Client: The target is large ribosomal subunit protein eL31, from unclassified Euryarchaeota.

Target sequence: MAEQEEERIMIVPLRAAWAASRTDRTPRAIKAIREHVKQHLKPDRIFIDDVLNEFLWKRGREHPPRRIRIKAIKFEDGSAVVSLPED

Starting antibody Fv: VH: QVQLVQSGAEVKKPGASVKVSCKASGYTYKYELSNWVRQAPGQGLEWMGEIFNNDGETYYDEKFQGRVTMTRDTSISTAYMELSRLRSDDTAVYYCARVFLGRGGFAEYWGQGTTVTVSS VL: DIQMTQSPSFLSASVGDRVTITCRASQSISNSLAWYQQKPEKAPKRLIYKASRLDSGVPSRFSGSGSGTEFTLTISSLQPEDFATYYCQQLKSYPQTFGQGTKLEIK

The predicted pose of the binder on its target:
């Protein structure tokens, strides 16, 4: 069925996160990713994969990337997992 | 095919803590959720909280915030729920449920329940 | 928090009857609702997710419908093994609250 699994690769701009105070940038980048996925896939719940989370945090709270390429998978139960795309 | 086995019944005094374990047999999956739900005698189901086993992120119902801690050990496929500062109205059966996102048709498995009795 | 209210709280029925249980949410949950069956001394078992999707191995006599704030679970022809307590659960937002339950008894 069309709703059993939906997978999309997206590029999410994170420039709005860089407008936040320096210590809030990485949390705001995560929020931007969540909102982007919510808008485009309309999942009920969003889970960020541990590898993606570590990637976003590797340069601390103040230096997230300016944009990021992600993979988002929406499952049949309406939950979504967001991860780094595999090559 | 997956079985969840919880730790055994416990009797506690008010003010104590209890830690319930929930071990999945045989197998792990990258994207698992563990949920904890309790049921007082003769009452309905009460959702307590959730842990995403992949990264350990938790969400607790506000009524348990500050008293509940949910953790997991992925190396032994085991989730834990610890409830502190117990009181008599915490007497309940505590269930774990595991949801395997995107695998096996989004299967959901429940443990057998752990009876916790809090009495003076 | 989203409050889930089930009706009726108790239902008495005979084998072969068609029964309907209703669940109402205090605000829209779209279709983010699950239905559970629980027998005495047993863990709950999920029957339906996403309001209308049957779990694997659940008999086709069970069906779910609804969206937004009003949902129903229907058993088209009641069997002896269906006498249990039924719960709805919303999964739209945390905390993922349950309804208070509907006990289905044999008449």

Consultant: All structures and binding effects here are model predictions, so experiments might show something different.

Client: The first step is Q to L at position L:96, numbering sequentially along each chain, with H: and L: marking the binder's heavy and light chains and target residues unprefixed. What happens?

Consultant: Predicted binding is improved. In CDR-L3, the glutamine only grazes R45, whereas leucine rests against it, probably because a nonpolar side chain suits the hydrocarbon stem of arginine. L:Y94 also settles against R45 and H:Y59 against F47, although H:K30 loses its salt bridge to D49. This variant becomes the baseline.

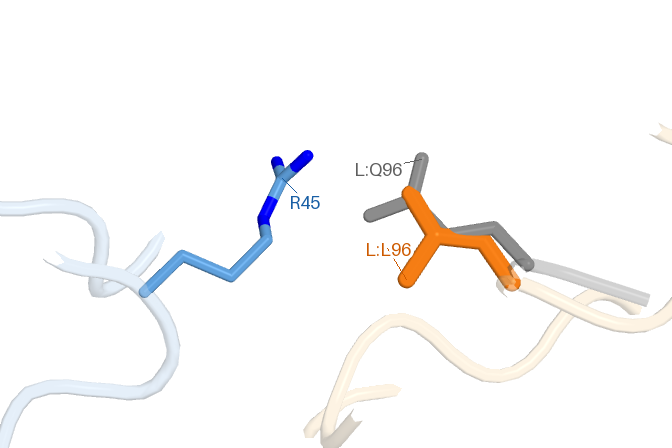
Q to L at position L:96 beside R45, with the old side chain gray, the new one orange and target residues blue. The close-ups each come from a single predicted structure, whose polar contacts are dashed; only those that persist from model to model count as bonds in the text.

Client: What about F to Y at position H:52, in CDR-H2?

Consultant: That makes a far poorer predicted binder. Either ring lies against F47, but with tyrosine the H:Y59 and L:Y94 contacts just gained disappear, as does the one between H:D55 and D50. The H:K30 salt bridge returns. The added hydroxyl may be hard to accommodate, shifting its neighbours. The baseline keeps phenylalanine.

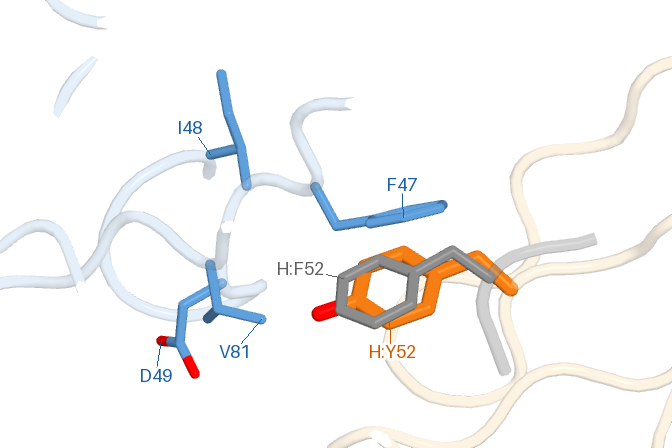
F to Y at position H:52, with target residues F47, I48, D49 and V81.

Client: And F to H at position H:106, in CDR-H3?

Consultant: Predicted binding is essentially unchanged. Phenylalanine leans on D77, while histidine lies against E76 and hydrogen-bonds to it. Exchanging one contact with this acidic loop for another seems an even trade, and the swap is not kept.

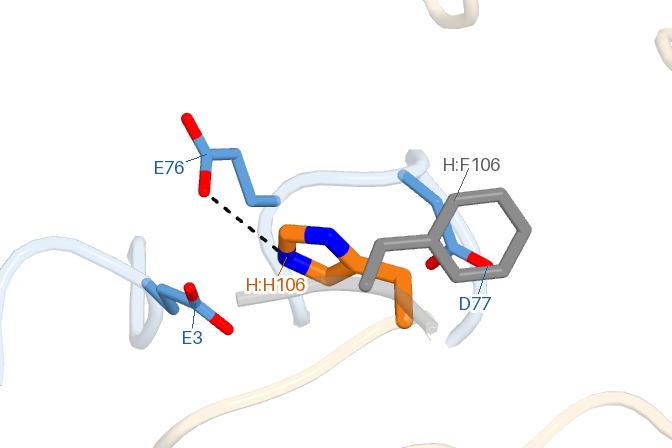
F to H at position H:106, near the target's E3, E76 and D77.

Client: How does D to S at position H:55 fare?

Consultant: It gives a better predicted binder and becomes the baseline. The CDR-H2 aspartate sits against D50, while serine only brushes I48, D49 and D50. Removing a negative charge beside two target aspartates plausibly relieves repulsion. Elsewhere, H:F52 gains contact with V81, and L:K50 loses its salt bridge to D44.

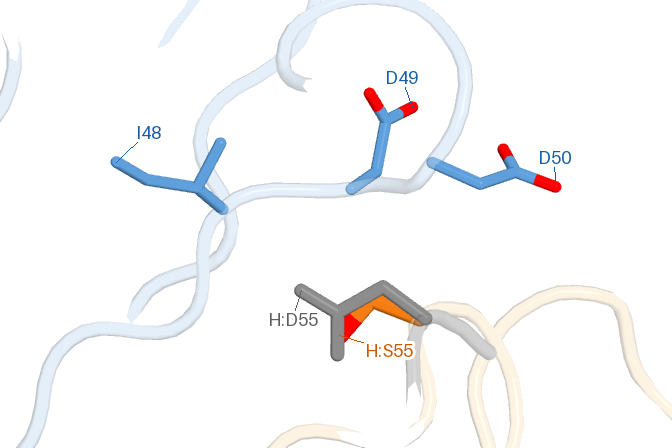
D to S at position H:55, alongside I48, D49 and D50 of the target.

Client: What does N to D at position L:31 do?

Consultant: It leaves predicted binding about the same. Neither side chain makes a lasting target contact from this CDR-L1 position, so the new charge has no evident partner. The asparagine stays.

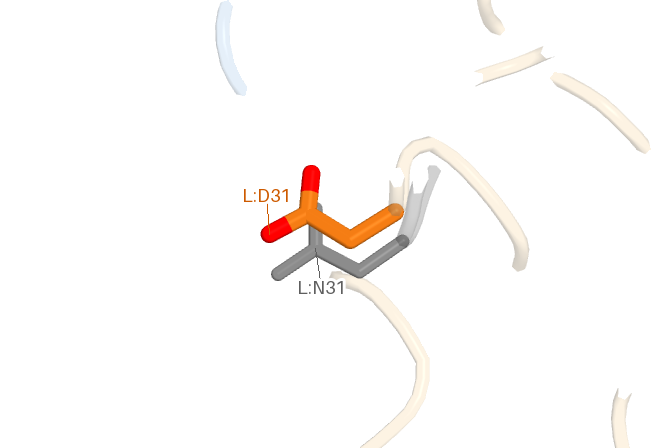
N to D at position L:31, with no target residue near enough to draw.

Client: The next step is G to Y at position H:105.

Consultant: Predicted binding holds level. This CDR-H3 glycine skims E3, and tyrosine, for all its bulk, only skims E5. H:S55 comes against D50 and the salt bridge from L:K50 to D44 returns, without a net benefit. The baseline retains glycine.

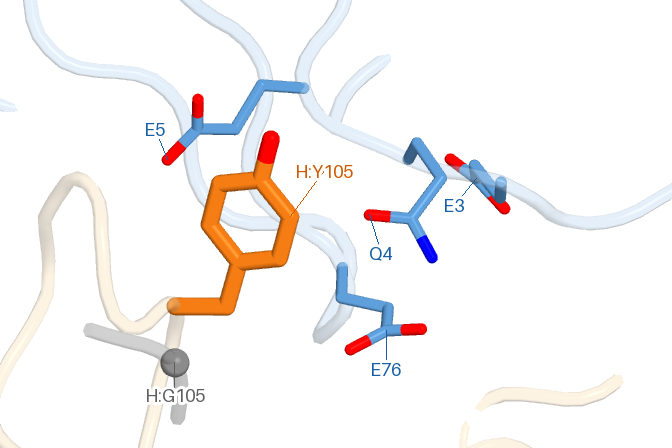
G to Y at position H:105, with target residues E3, Q4, E5 and E76.

Client: What comes of F to L at position H:52?

Consultant: Predicted binding is greatly reduced. Phenylalanine rests on F47 and V81, but the leucine variant cannot be placed reliably on the target, so its contacts are unknown. Together with the tyrosine result, this suggests that the site needs a flat aromatic ring without a polar tip. H:F52 stays.

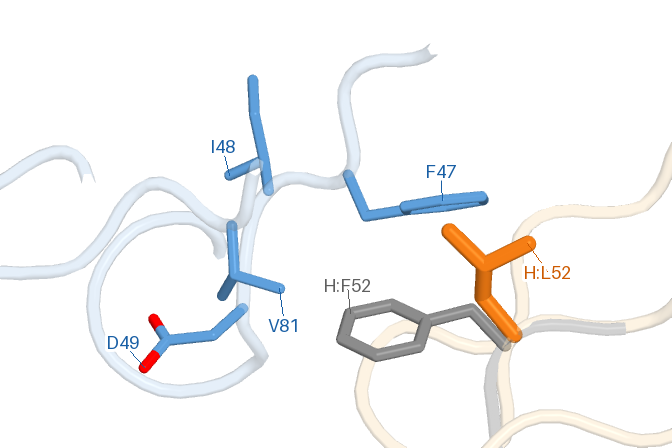
F to L at position H:52, with the variant overlaid on the baseline pose near F47, I48, D49 and V81.

Client: And G to L at position H:105?

Consultant: There is no appreciable change in predicted binding. Glycine's faint touch on E3 gives way to a leucine with no stable target contact. Salt bridges form from H:R103 to E7 and from L:K50 to D44, yet bring no overall gain. Bulk appears tolerated here but unrewarded, so glycine remains.

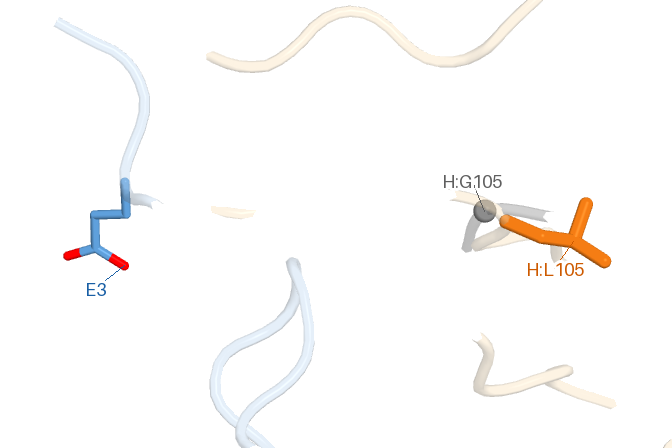
G to L at position H:105, shown with the target's E3.

Client: How about S to T at position H:55?

Consultant: Predicted binding is about unchanged. Threonine sits against D49 and D50, which serine only brushes, while H:F52 loses contact with V81. Both side chains are neutral, which fits the idea that shedding the charge matters more than close contact here. The baseline keeps serine.

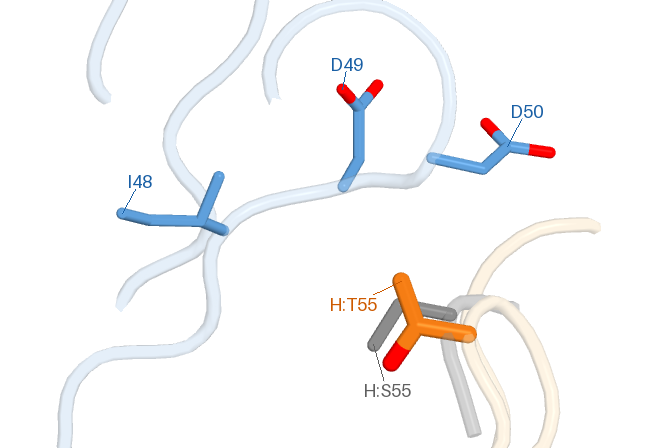
S to T at position H:55, beside target residues I48, D49 and D50.

Client: What follows from F to S at position H:106?

Consultant: Predicted binding is improved, and this becomes the baseline. The ring's contact with D77 goes, and serine makes no persistent contact of its own. The gains lie elsewhere in CDR-H3: H:L101 meets F47, and the H:G102 backbone hydrogen-bonds to D77 and to the backbone of E3. H:F52 gives up V81. A small side chain may let the loop settle in a way that the rings of phenylalanine and histidine do not.

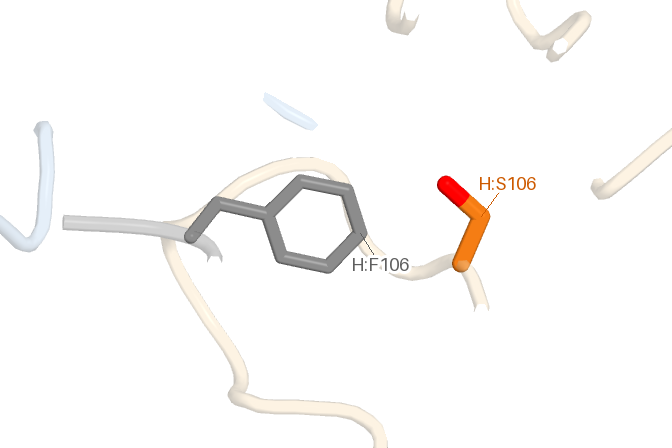
F to S at position H:106, with the earlier binder overlaid on the new pose and no target residue close enough to draw.

Client: Does Y to F at position H:29 make a difference?

Consultant: Predicted binding stays much the same. The CDR-H1 tyrosine hardly reaches A2, and phenylalanine has no steady partner, so the hydroxyl seems to contribute little. H:R103 also loses contact with M1 at no apparent cost. The swap is not carried forward.

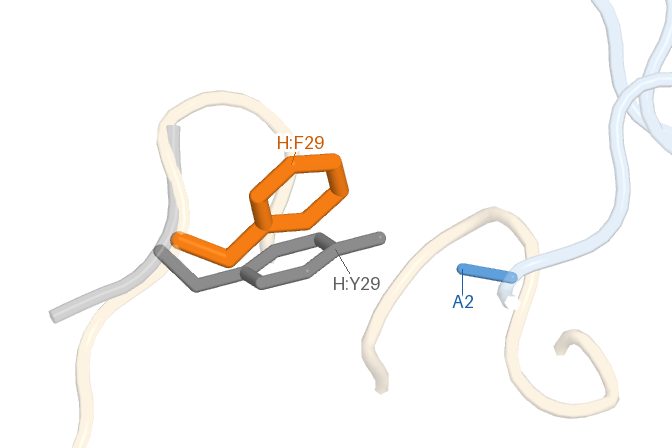
Y to F at position H:29, near the target's A2.

Client: What about R to M at position H:103, in CDR-H3?

Consultant: It is a comparable predicted binder. Arginine lies against M1, methionine against both M1 and A2, and the backbone hydrogen bond to D77 survives. H:Y31 no longer nestles against D49. The positive charge looks dispensable, but the baseline keeps arginine.

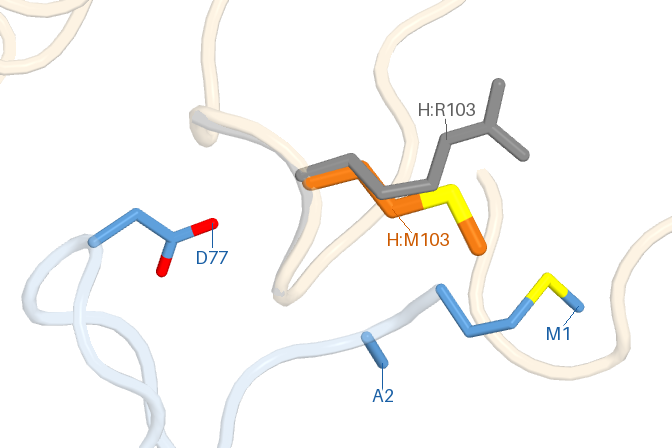
R to M at position H:103, with target residues M1, A2 and D77.

Client: And R to H at position L:53, in CDR-L2?

Consultant: Predicted binding is effectively unchanged. Arginine forms salt bridges with E3 and E76, whereas histidine holds no lasting contact. The contacts do not explain why that loss costs so little. Arginine stays.

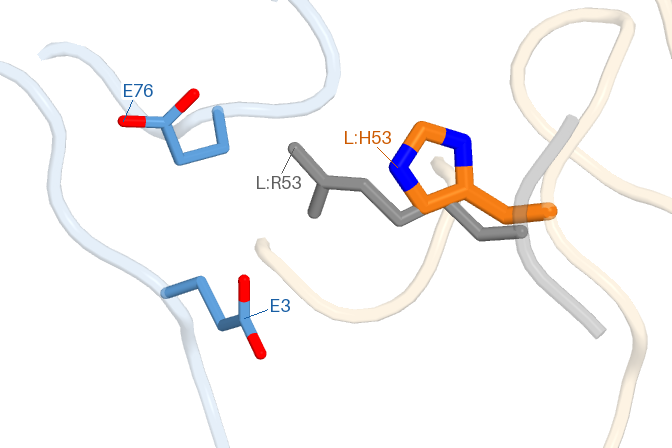
R to H at position L:53, shown with E3 and E76 of the target.

Client: How does N to L at position H:53 turn out?

Consultant: The variant is neither a better nor a poorer predicted binder. Although this CDR-H2 position lies between two contact residues, neither asparagine nor leucine engages the target steadily. H:Y31 loses its packing against D49, and the baseline stands.

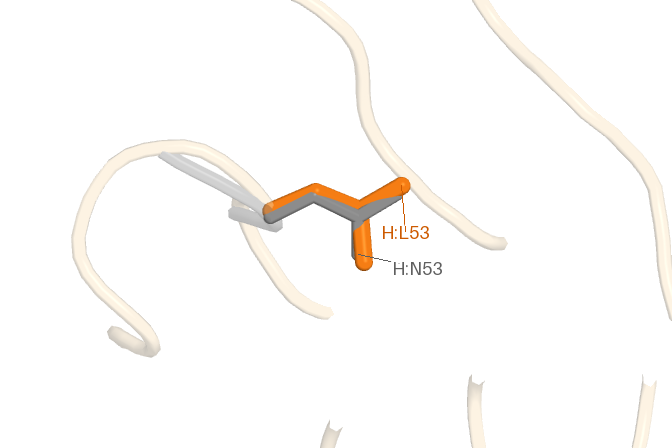
N to L at position H:53, with no target residue within drawing range.

Client: Next door, what does N to H at position H:54 do?

Consultant: Predicted binding is reduced. Both residues fit against D49 and D50 and hydrogen-bond to the D50 backbone, but only asparagine also bonds to the D50 side chain. Losing that bond is the likely cost, perhaps because the ring cannot match the amide's geometry. Asparagine is retained.

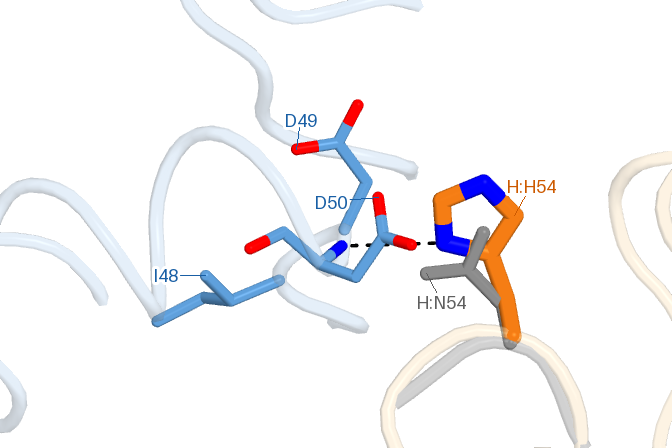
N to H at position H:54, next to target residues I48, D49 and D50.

Client: And R to Y at position H:103?

Consultant: Predicted binding remains about level. Tyrosine preserves the M1 contact and the backbone bond to D77, and it also lies against A2 and hydrogen-bonds to that residue's backbone. As with methionine, extra contact with the target's N-terminus brings no gain, suggesting that side-chain identity matters little here. The swap is not kept.

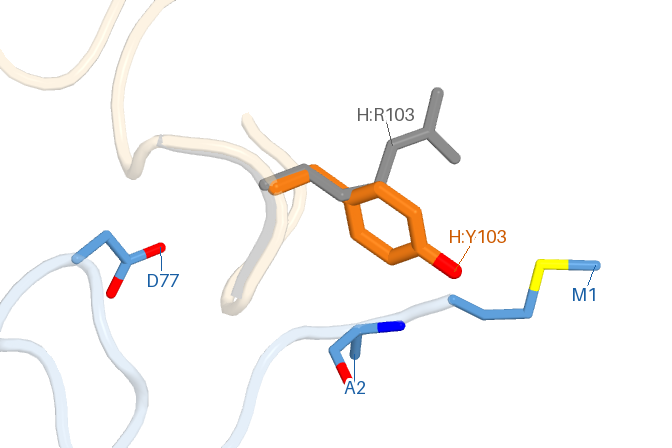
R to Y at position H:103, alongside the target's M1, A2 and D77.

Client: Which design ranks best overall?

Consultant: The one combining Q to L at position L:96, D to S at position H:55 and F to S at position H:106. It is a far better predicted binder than the start, and its interface is modelled with confidence.

Its sequence: VH: QVQLVQSGAEVKKPGASVKVSCKASGYTYKYELSNWVRQAPGQGLEWMGEIFNNSGETYYDEKFQGRVTMTRDTSISTAYMELSRLRSDDTAVYYCARVFLGRGGSAEYWGQGTTVTVSS VL: DIQMTQSPSFLSASVGDRVTITCRASQSISNSLAWYQQKPEKAPKRLIYKASRLDSGVPSRFSGSGSGTEFTLTISSLQPEDFATYYCQQLKSYPLTFGQGTKLEIK

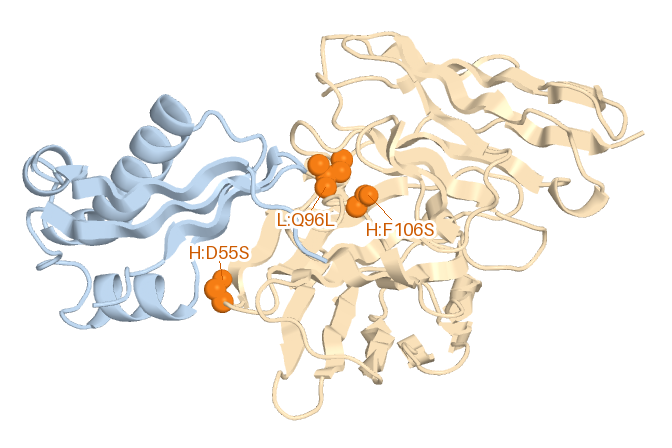
The whole final complex, with the target pale blue, the binder pale orange and side chains that differ from the start as orange spheres.

Client: So what does this target want from a binder?

Consultant: The predictions favor nonpolar contact with the target's strands. H:F52, H:L33, H:Y59 and H:L101 gather around F47, with H:L101 also reaching F75 and H:Y31 covering V81. L:L96 and L:Y94 lie against R45, while H:E50 pairs with its charge.

Around that core, they favor well-placed polar groups: the H:N54 amide at D50, hydrogen bonding from H:Y31 to D49, and the backbone of H:G102 through H:G105 at D77. Serine suits H:106, apparently by making room for that loop, and neutral serine or threonine suits H:55. Salt bridges link H:E57 to R34, L:K50 to E76 and L:K92 to D44, though no swap tests them directly, and those of L:R53 appear expendable.

The predictions argue against tyrosine or leucine at H:52 above all, and also against histidine at H:54 and aspartate at H:55. Adding bulk at H:105 or extra contacts at H:103 brings no expected gain in binding.